Designing a nanobody against an FeS assembly SUF system protein

The target is an FeS assembly SUF system protein from Limosilactobacillus pontis, possibly one domain of it. The site spans helices, strand edges and the loops between them.

Target sequence: MNEVRQDGQIVDQIIKALQGVVDPELGIDLVNLGLIYGIDMTIDGTVTVTMTLTTMGCPITDVLRQMIETAIRKVNGVCRVRVDVVWEPAWTPARMSRLAKITLGYHG

Starting nanobody: QVQLQESGGGTVQPGGSLKLSCSAAPESFARLNNVGWFRQAPGQEREFVAGIILSDGSTYYADSVKGRFTISRDNAMNAVYLQMNSVKAEDTAVYYCAASPLPPIEWREKNFYYWGQGTQVTVSS

Residues are numbered sequentially along each chain, not by an antibody convention. The starting binder meets the target through CDR3, from P101 to Y114. Every structure and outcome here is computed, not measured. Each candidate makes substitutions in the template, the best design so far, and is compared with it.

What do L102M, P103L and Y113I do together? Their predicted effect is negative. In the template, binder L102 rests on target I36, G38 and I39, P103 on G34, and Y113 on V11 and I39, with a hydrogen bond to the I39 backbone. Isoleucine cannot form a side-chain hydrogen bond, but the candidate has no reliable pose and the cause stays open.

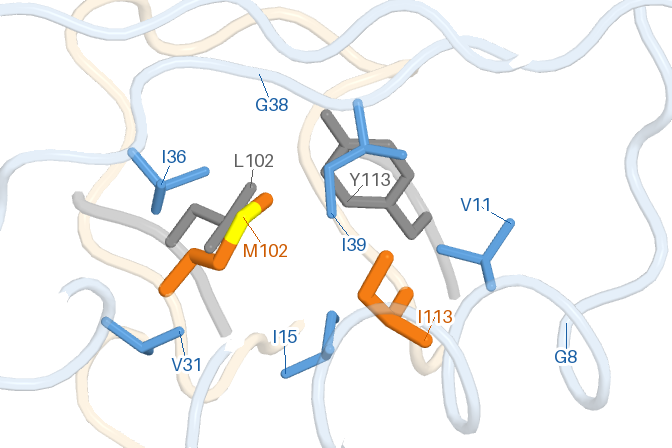
L102M and Y113I near target V11, I36 and I39, with old side chains gray, new ones orange and target residues blue. Throughout, dashed lines are the polar contacts of just the one model drawn; the text counts only contacts that most of the models share.

How about L102Y, I105F and Y113Q? Predicted affinity falls sharply. Aromatic rings replace the leucine on target I36 and the isoleucine on target Y37 and P89, while the tyrosine on target V11 loses its ring. No dependable pose shows which matters.

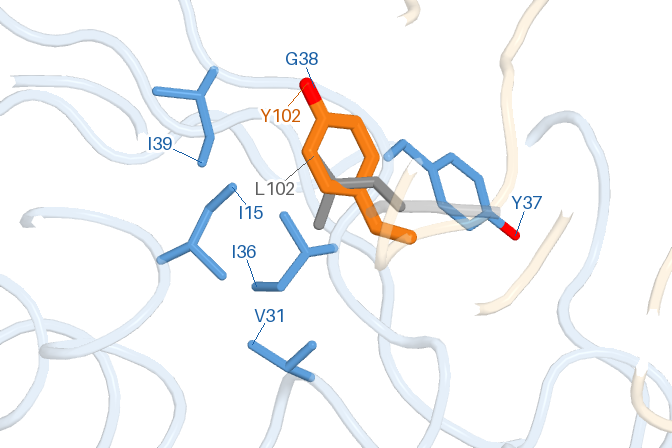
L102Y beside target I36, G38 and I39.

What happens with A30I, in CDR1? It is favored by the calculation. Alanine has no steady contact, whereas isoleucine reaches target R98 and L99, and binder R31 now meets L99 too. The longer nonpolar side chain probably gives the binder a foothold on this helix. This candidate becomes the template.

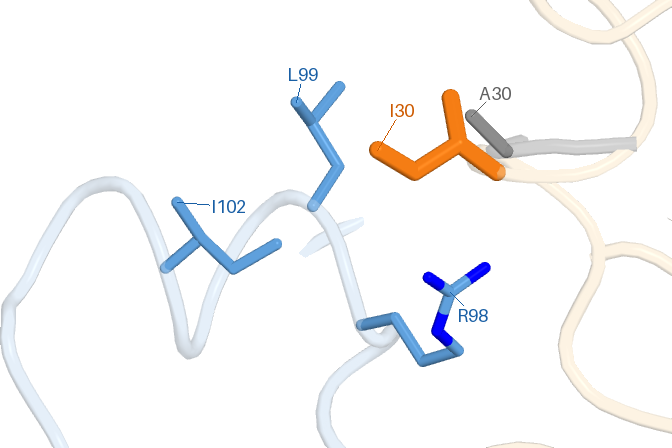
A30I near target R98 and L99, with the old binder laid onto the new pose.

Do N34A, I53R and P103A change anything? Predicted affinity stays about level. Binder position 34 remains out of contact, and R53 brings a positive charge close to target R95. A103 leaves R95 but, having the amide hydrogen that proline lacks, forms a backbone hydrogen bond with target I36. Gain and repulsion may cancel, and the template stands.

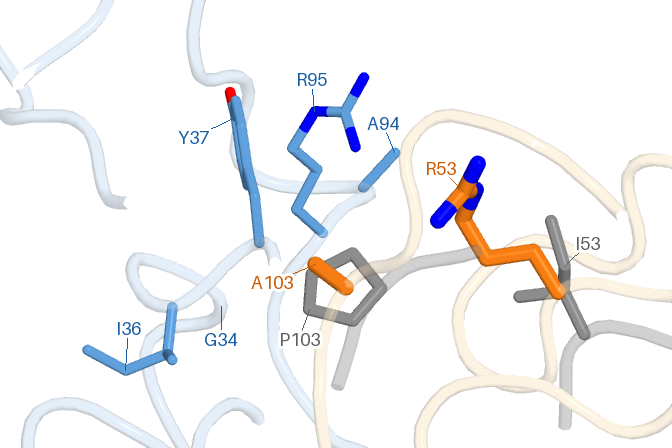
P103A and I53R with target I36, Y37 and R95.

What does N33L do in CDR1? The predicted effect is roughly neutral. Asparagine's hydrogen bond to the target R95 backbone gives way to leucine lying against that residue. Binder F29 gains contact with target R98, while binder S55 loses a hydrogen bond to target K101. The trade looks even, and is not kept.

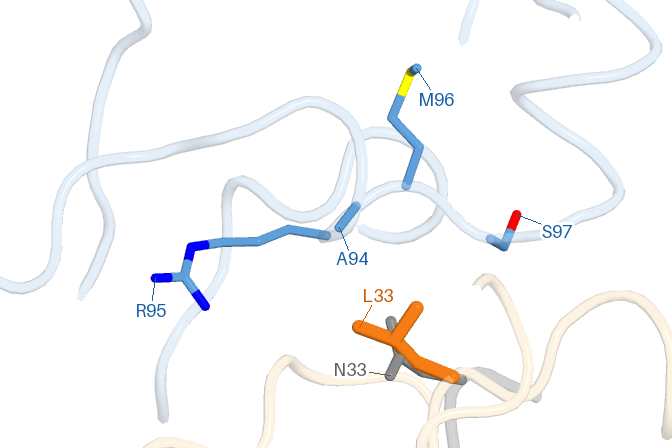
N33L beside target R95 and S97.

And N33G? It is expected to hurt greatly. Glycine loses the same hydrogen bond to target R95 and offers no contact in return, and binder P103 comes off target G34 and Y37. Since leucine is tolerated, having a side chain here seems more important than that particular bond.

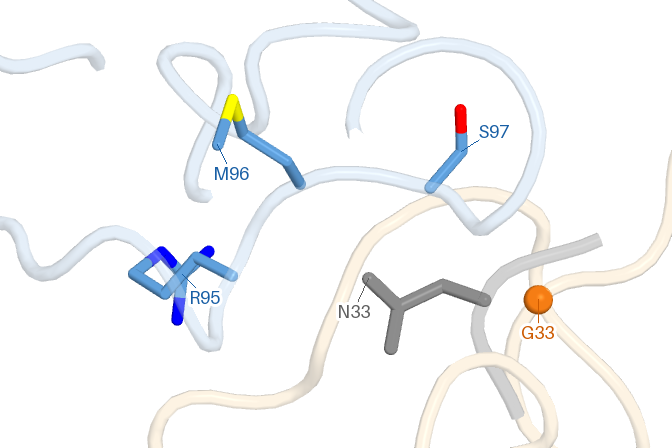
N33G near target R95, M96 and S97.

How do D56A, L102D and I105L fare? They are strongly disfavored by the calculation. Binder D56 only grazes target A94, and I105L reshapes the side chain on target Y37 and P89. L102D puts a charge where leucine meets target I36 and I39, a plausible cost, though no trustworthy pose confirms it.

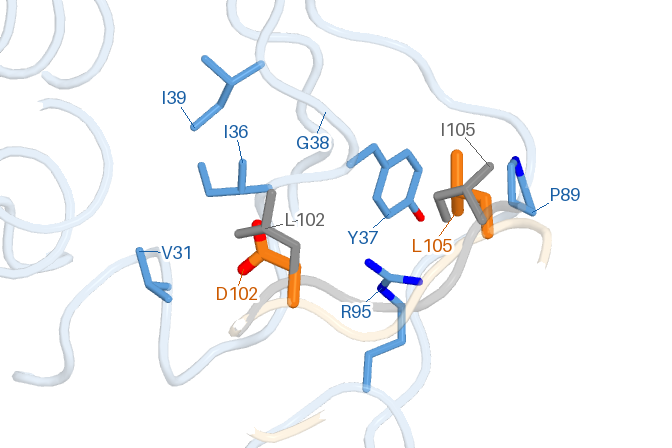
L102D and I105L with target I36, Y37, I39 and P89.

What does L102Y do alone? Predicted affinity drops steeply. Tyrosine keeps target I36 but trades G38 and I39 for V31 and Y37. Binder P103 gains a backbone hydrogen bond to target R95, yet I30 leaves target L99 and N33 loses its own bond to R95. The ring apparently fits leucine's niche poorly and disturbs CDR1 as well.

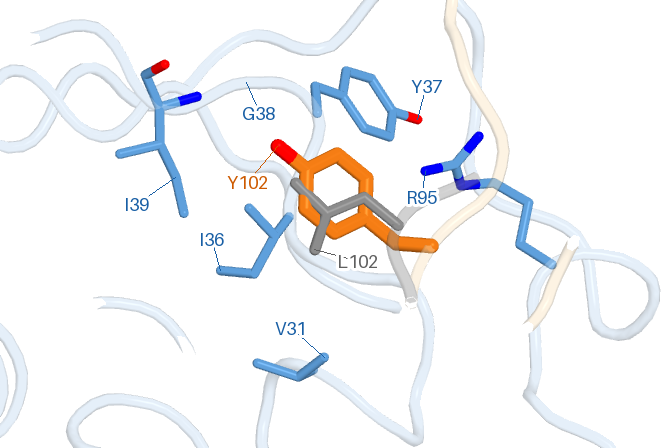
L102Y among target V31, I36, Y37 and I39.

What if L102Y comes with L54W and Y114R? The predicted effect is strongly negative, and the pose is unresolved. Binder L54, in CDR2, only brushes target R98, while Y114 hydrogen-bonds to target D12. L102Y could explain the loss by itself, so little is learned about the others.

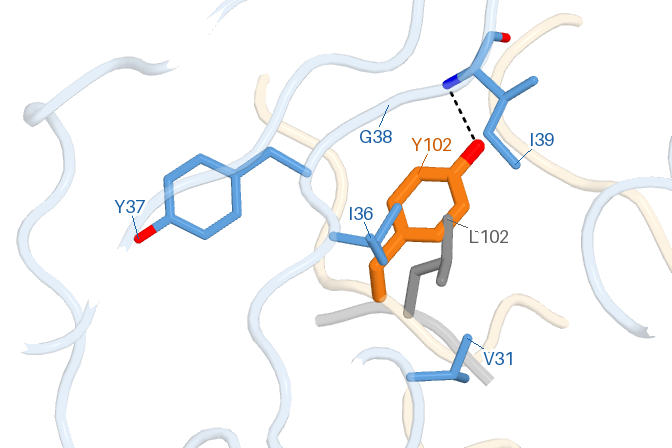
L102Y near target I36, G38 and I39.

How does the set P101Q, L102Y and E109V compare? It is expected to hurt badly. Binder Q101 keeps target I15, leaves V31 and hydrogen-bonds to Q19, while position 109 stays out of contact. Y102 again misses target I39, and binder I30 and R31 lose target L99, much as I30 does with L102Y alone.

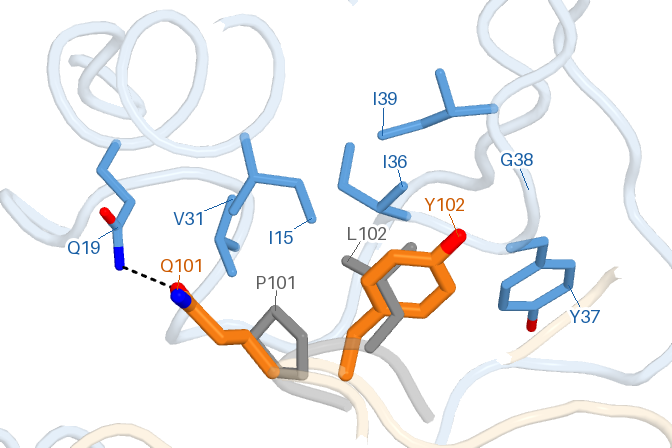
L102Y and P101Q with target I15, Q19, I36 and I39.

What follows from I30F, P101A and K110R? Predicted affinity falls. Binder R110 forms a salt bridge with target D40, which lysine hardly reaches, but the pose shifts. F30 loses target R98 and L99, A101 leaves V31 and only skims I15, and binder R31 approaches the like-charged target K16. These losses seem to outweigh the bridge.

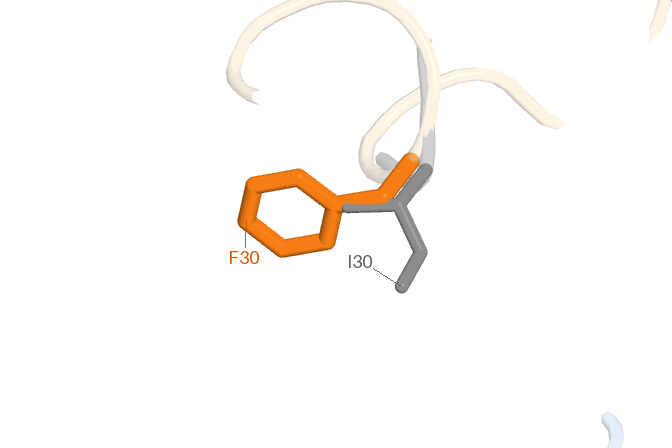
I30F with the old binder laid onto the new pose and no target residue close enough to draw.

What about N33F, S55R and Y114K? The calculation disfavors them heavily and finds no convincing pose. They replace binder residues that hydrogen-bond to target R95, to A94 and K101, and to D12, respectively. Arginine beside target K101 may also be repelled, but the effects cannot be separated.

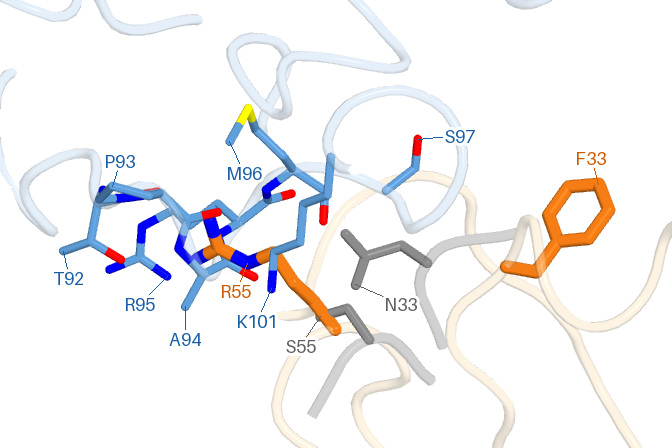
S55R and N33F near target A94, R95 and K101, with the variant laid onto the earlier design's pose.

Where do I105K, K110F and Y114F lead? To a large fall in predicted affinity. The binder loses its isoleucine on target Y37 and P89, its positive charge near D40 and the tyrosine hydroxyl available to D12. With the pose uncertain, no single loss can be blamed.

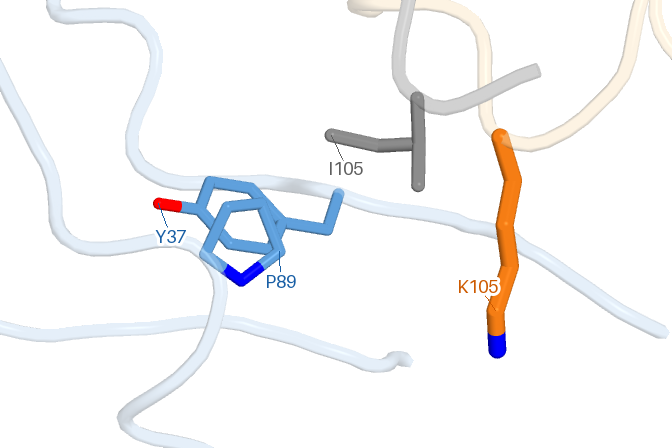
I105K beside target Y37 and P89.

What is the result of N33L, I53D and I105R? The predicted effect is positive. Binder R105 keeps target Y37, trades P89 for G38 and forms a salt bridge with D40. L33 exchanges the bond to target R95 for contact with S97, I30 adds a backbone bond to target R98, and D53 makes no steady contact. N33L is neutral alone, so arginine's reach and charge may contribute, though this is untested separately. All three enter the template.

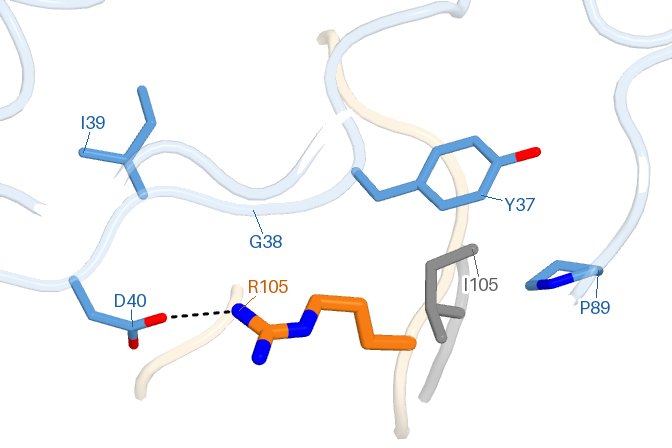
I105R with target Y37, G38 and D40.

How do S28T, P103A and W107F perform? Predicted affinity rises. Binder positions 28 and 107 have no steady contact before or after. A103 stays on target Y37, loses G34 in this model and again forms the backbone hydrogen bond with I36, while binder R105 gains target P89. That bond is a plausible, unproven source of the gain, and the set is carried forward.

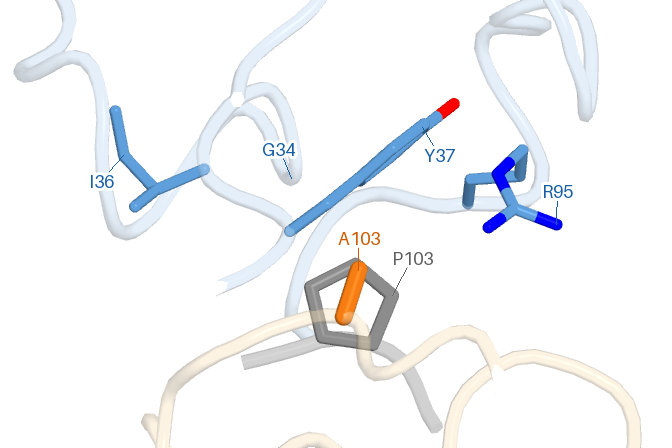
P103A near target G34, I36 and Y37.

What comes of T28S, P101N and P104I? They are expected to help. Binder position 28 returns to serine, still out of contact, N101 touches target I15 as proline does, and I104 likewise only grazes target Y37. Elsewhere, binder Q1 gains hydrogen bonds to target D12, while R105 loses one to the target E88 backbone. Removing the prolines may let the binder settle differently, but local contacts do not explain the gain. This is the new template.

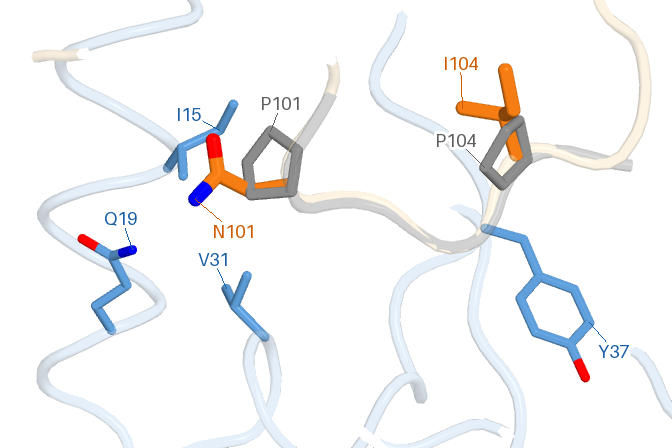
P101N and P104I with target I15 and Y37.

What do S55G, L102P and K110P bring? A strongly negative predicted effect. Binder G55 keeps its backbone bond to target K101 but leaves R95. P102 retains target I15 and I36 without reaching G38 or I39, and P110 forfeits lysine's salt bridge with D40. Each shorter side chain gives something up, so the cost may be shared.

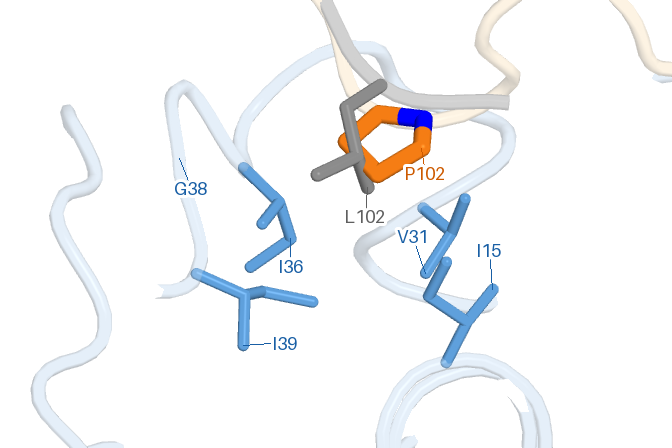
L102P near target I15, I36, G38 and I39.

How does A103V compare? It is disfavored by the calculation. Valine matches alanine's contacts in this template, target G34 and Y37 plus the backbone bond to I36. Binder S55 gains a bond to target A94, but L102 leaves target I15 and Q1 loses a bond to D12. The branched side chain may nudge the loop out of place.

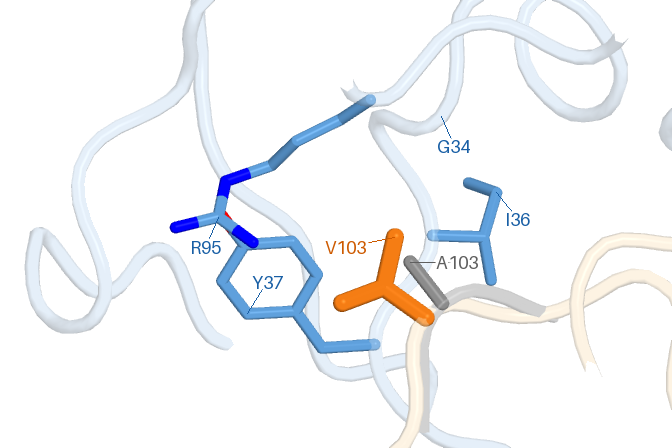
A103V beside target G34, I36 and Y37.

The best design overall carries A30I, N33L, I53D, P101N, P103A, P104I, I105R and W107F. Its modelled interface is confident, and its predicted affinity is far above that of the start.

Final nanobody: QVQLQESGGGTVQPGGSLKLSCSAAPESFIRLLNVGWFRQAPGQEREFVAGIDLSDGSTYYADSVKGRFTISRDNAMNAVYLQMNSVKAEDTAVYYCAASNLAIREFREKNFYYWGQGTQVTVSS

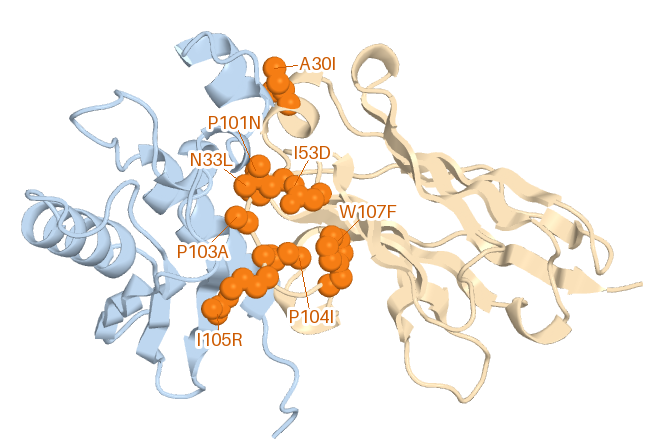
The whole final complex, with the target pale blue, the binder pale orange and side chains that differ from the start as orange spheres.

The predictions favor a binder that holds both the target's I36 to D40 stretch and its R95 to K101 region. On the first, they favor leucine at binder 102, against target I15, I36, G38 and I39, and a small residue at 103 whose backbone can bond to I36. On the second, they favor isoleucine at binder 30, against target R98 and L99, and asparagine or leucine at 33.

Other preferences are less certain, because no single substitution tests them. These are arginine at binder 105 over target Y37 and P89, lysine at 110, which holds the final salt bridge to D40, and serine at 55 beside R95 and K101. The same goes for binder Y113, bonded to the target I39 backbone, and Y114 and Q1, bonded to target D12.

The predictions argue most directly against tyrosine at binder 102, glycine at 33 and valine at 103. Every candidate that replaces L102 has lower predicted affinity, which makes that leucine the residue to leave alone.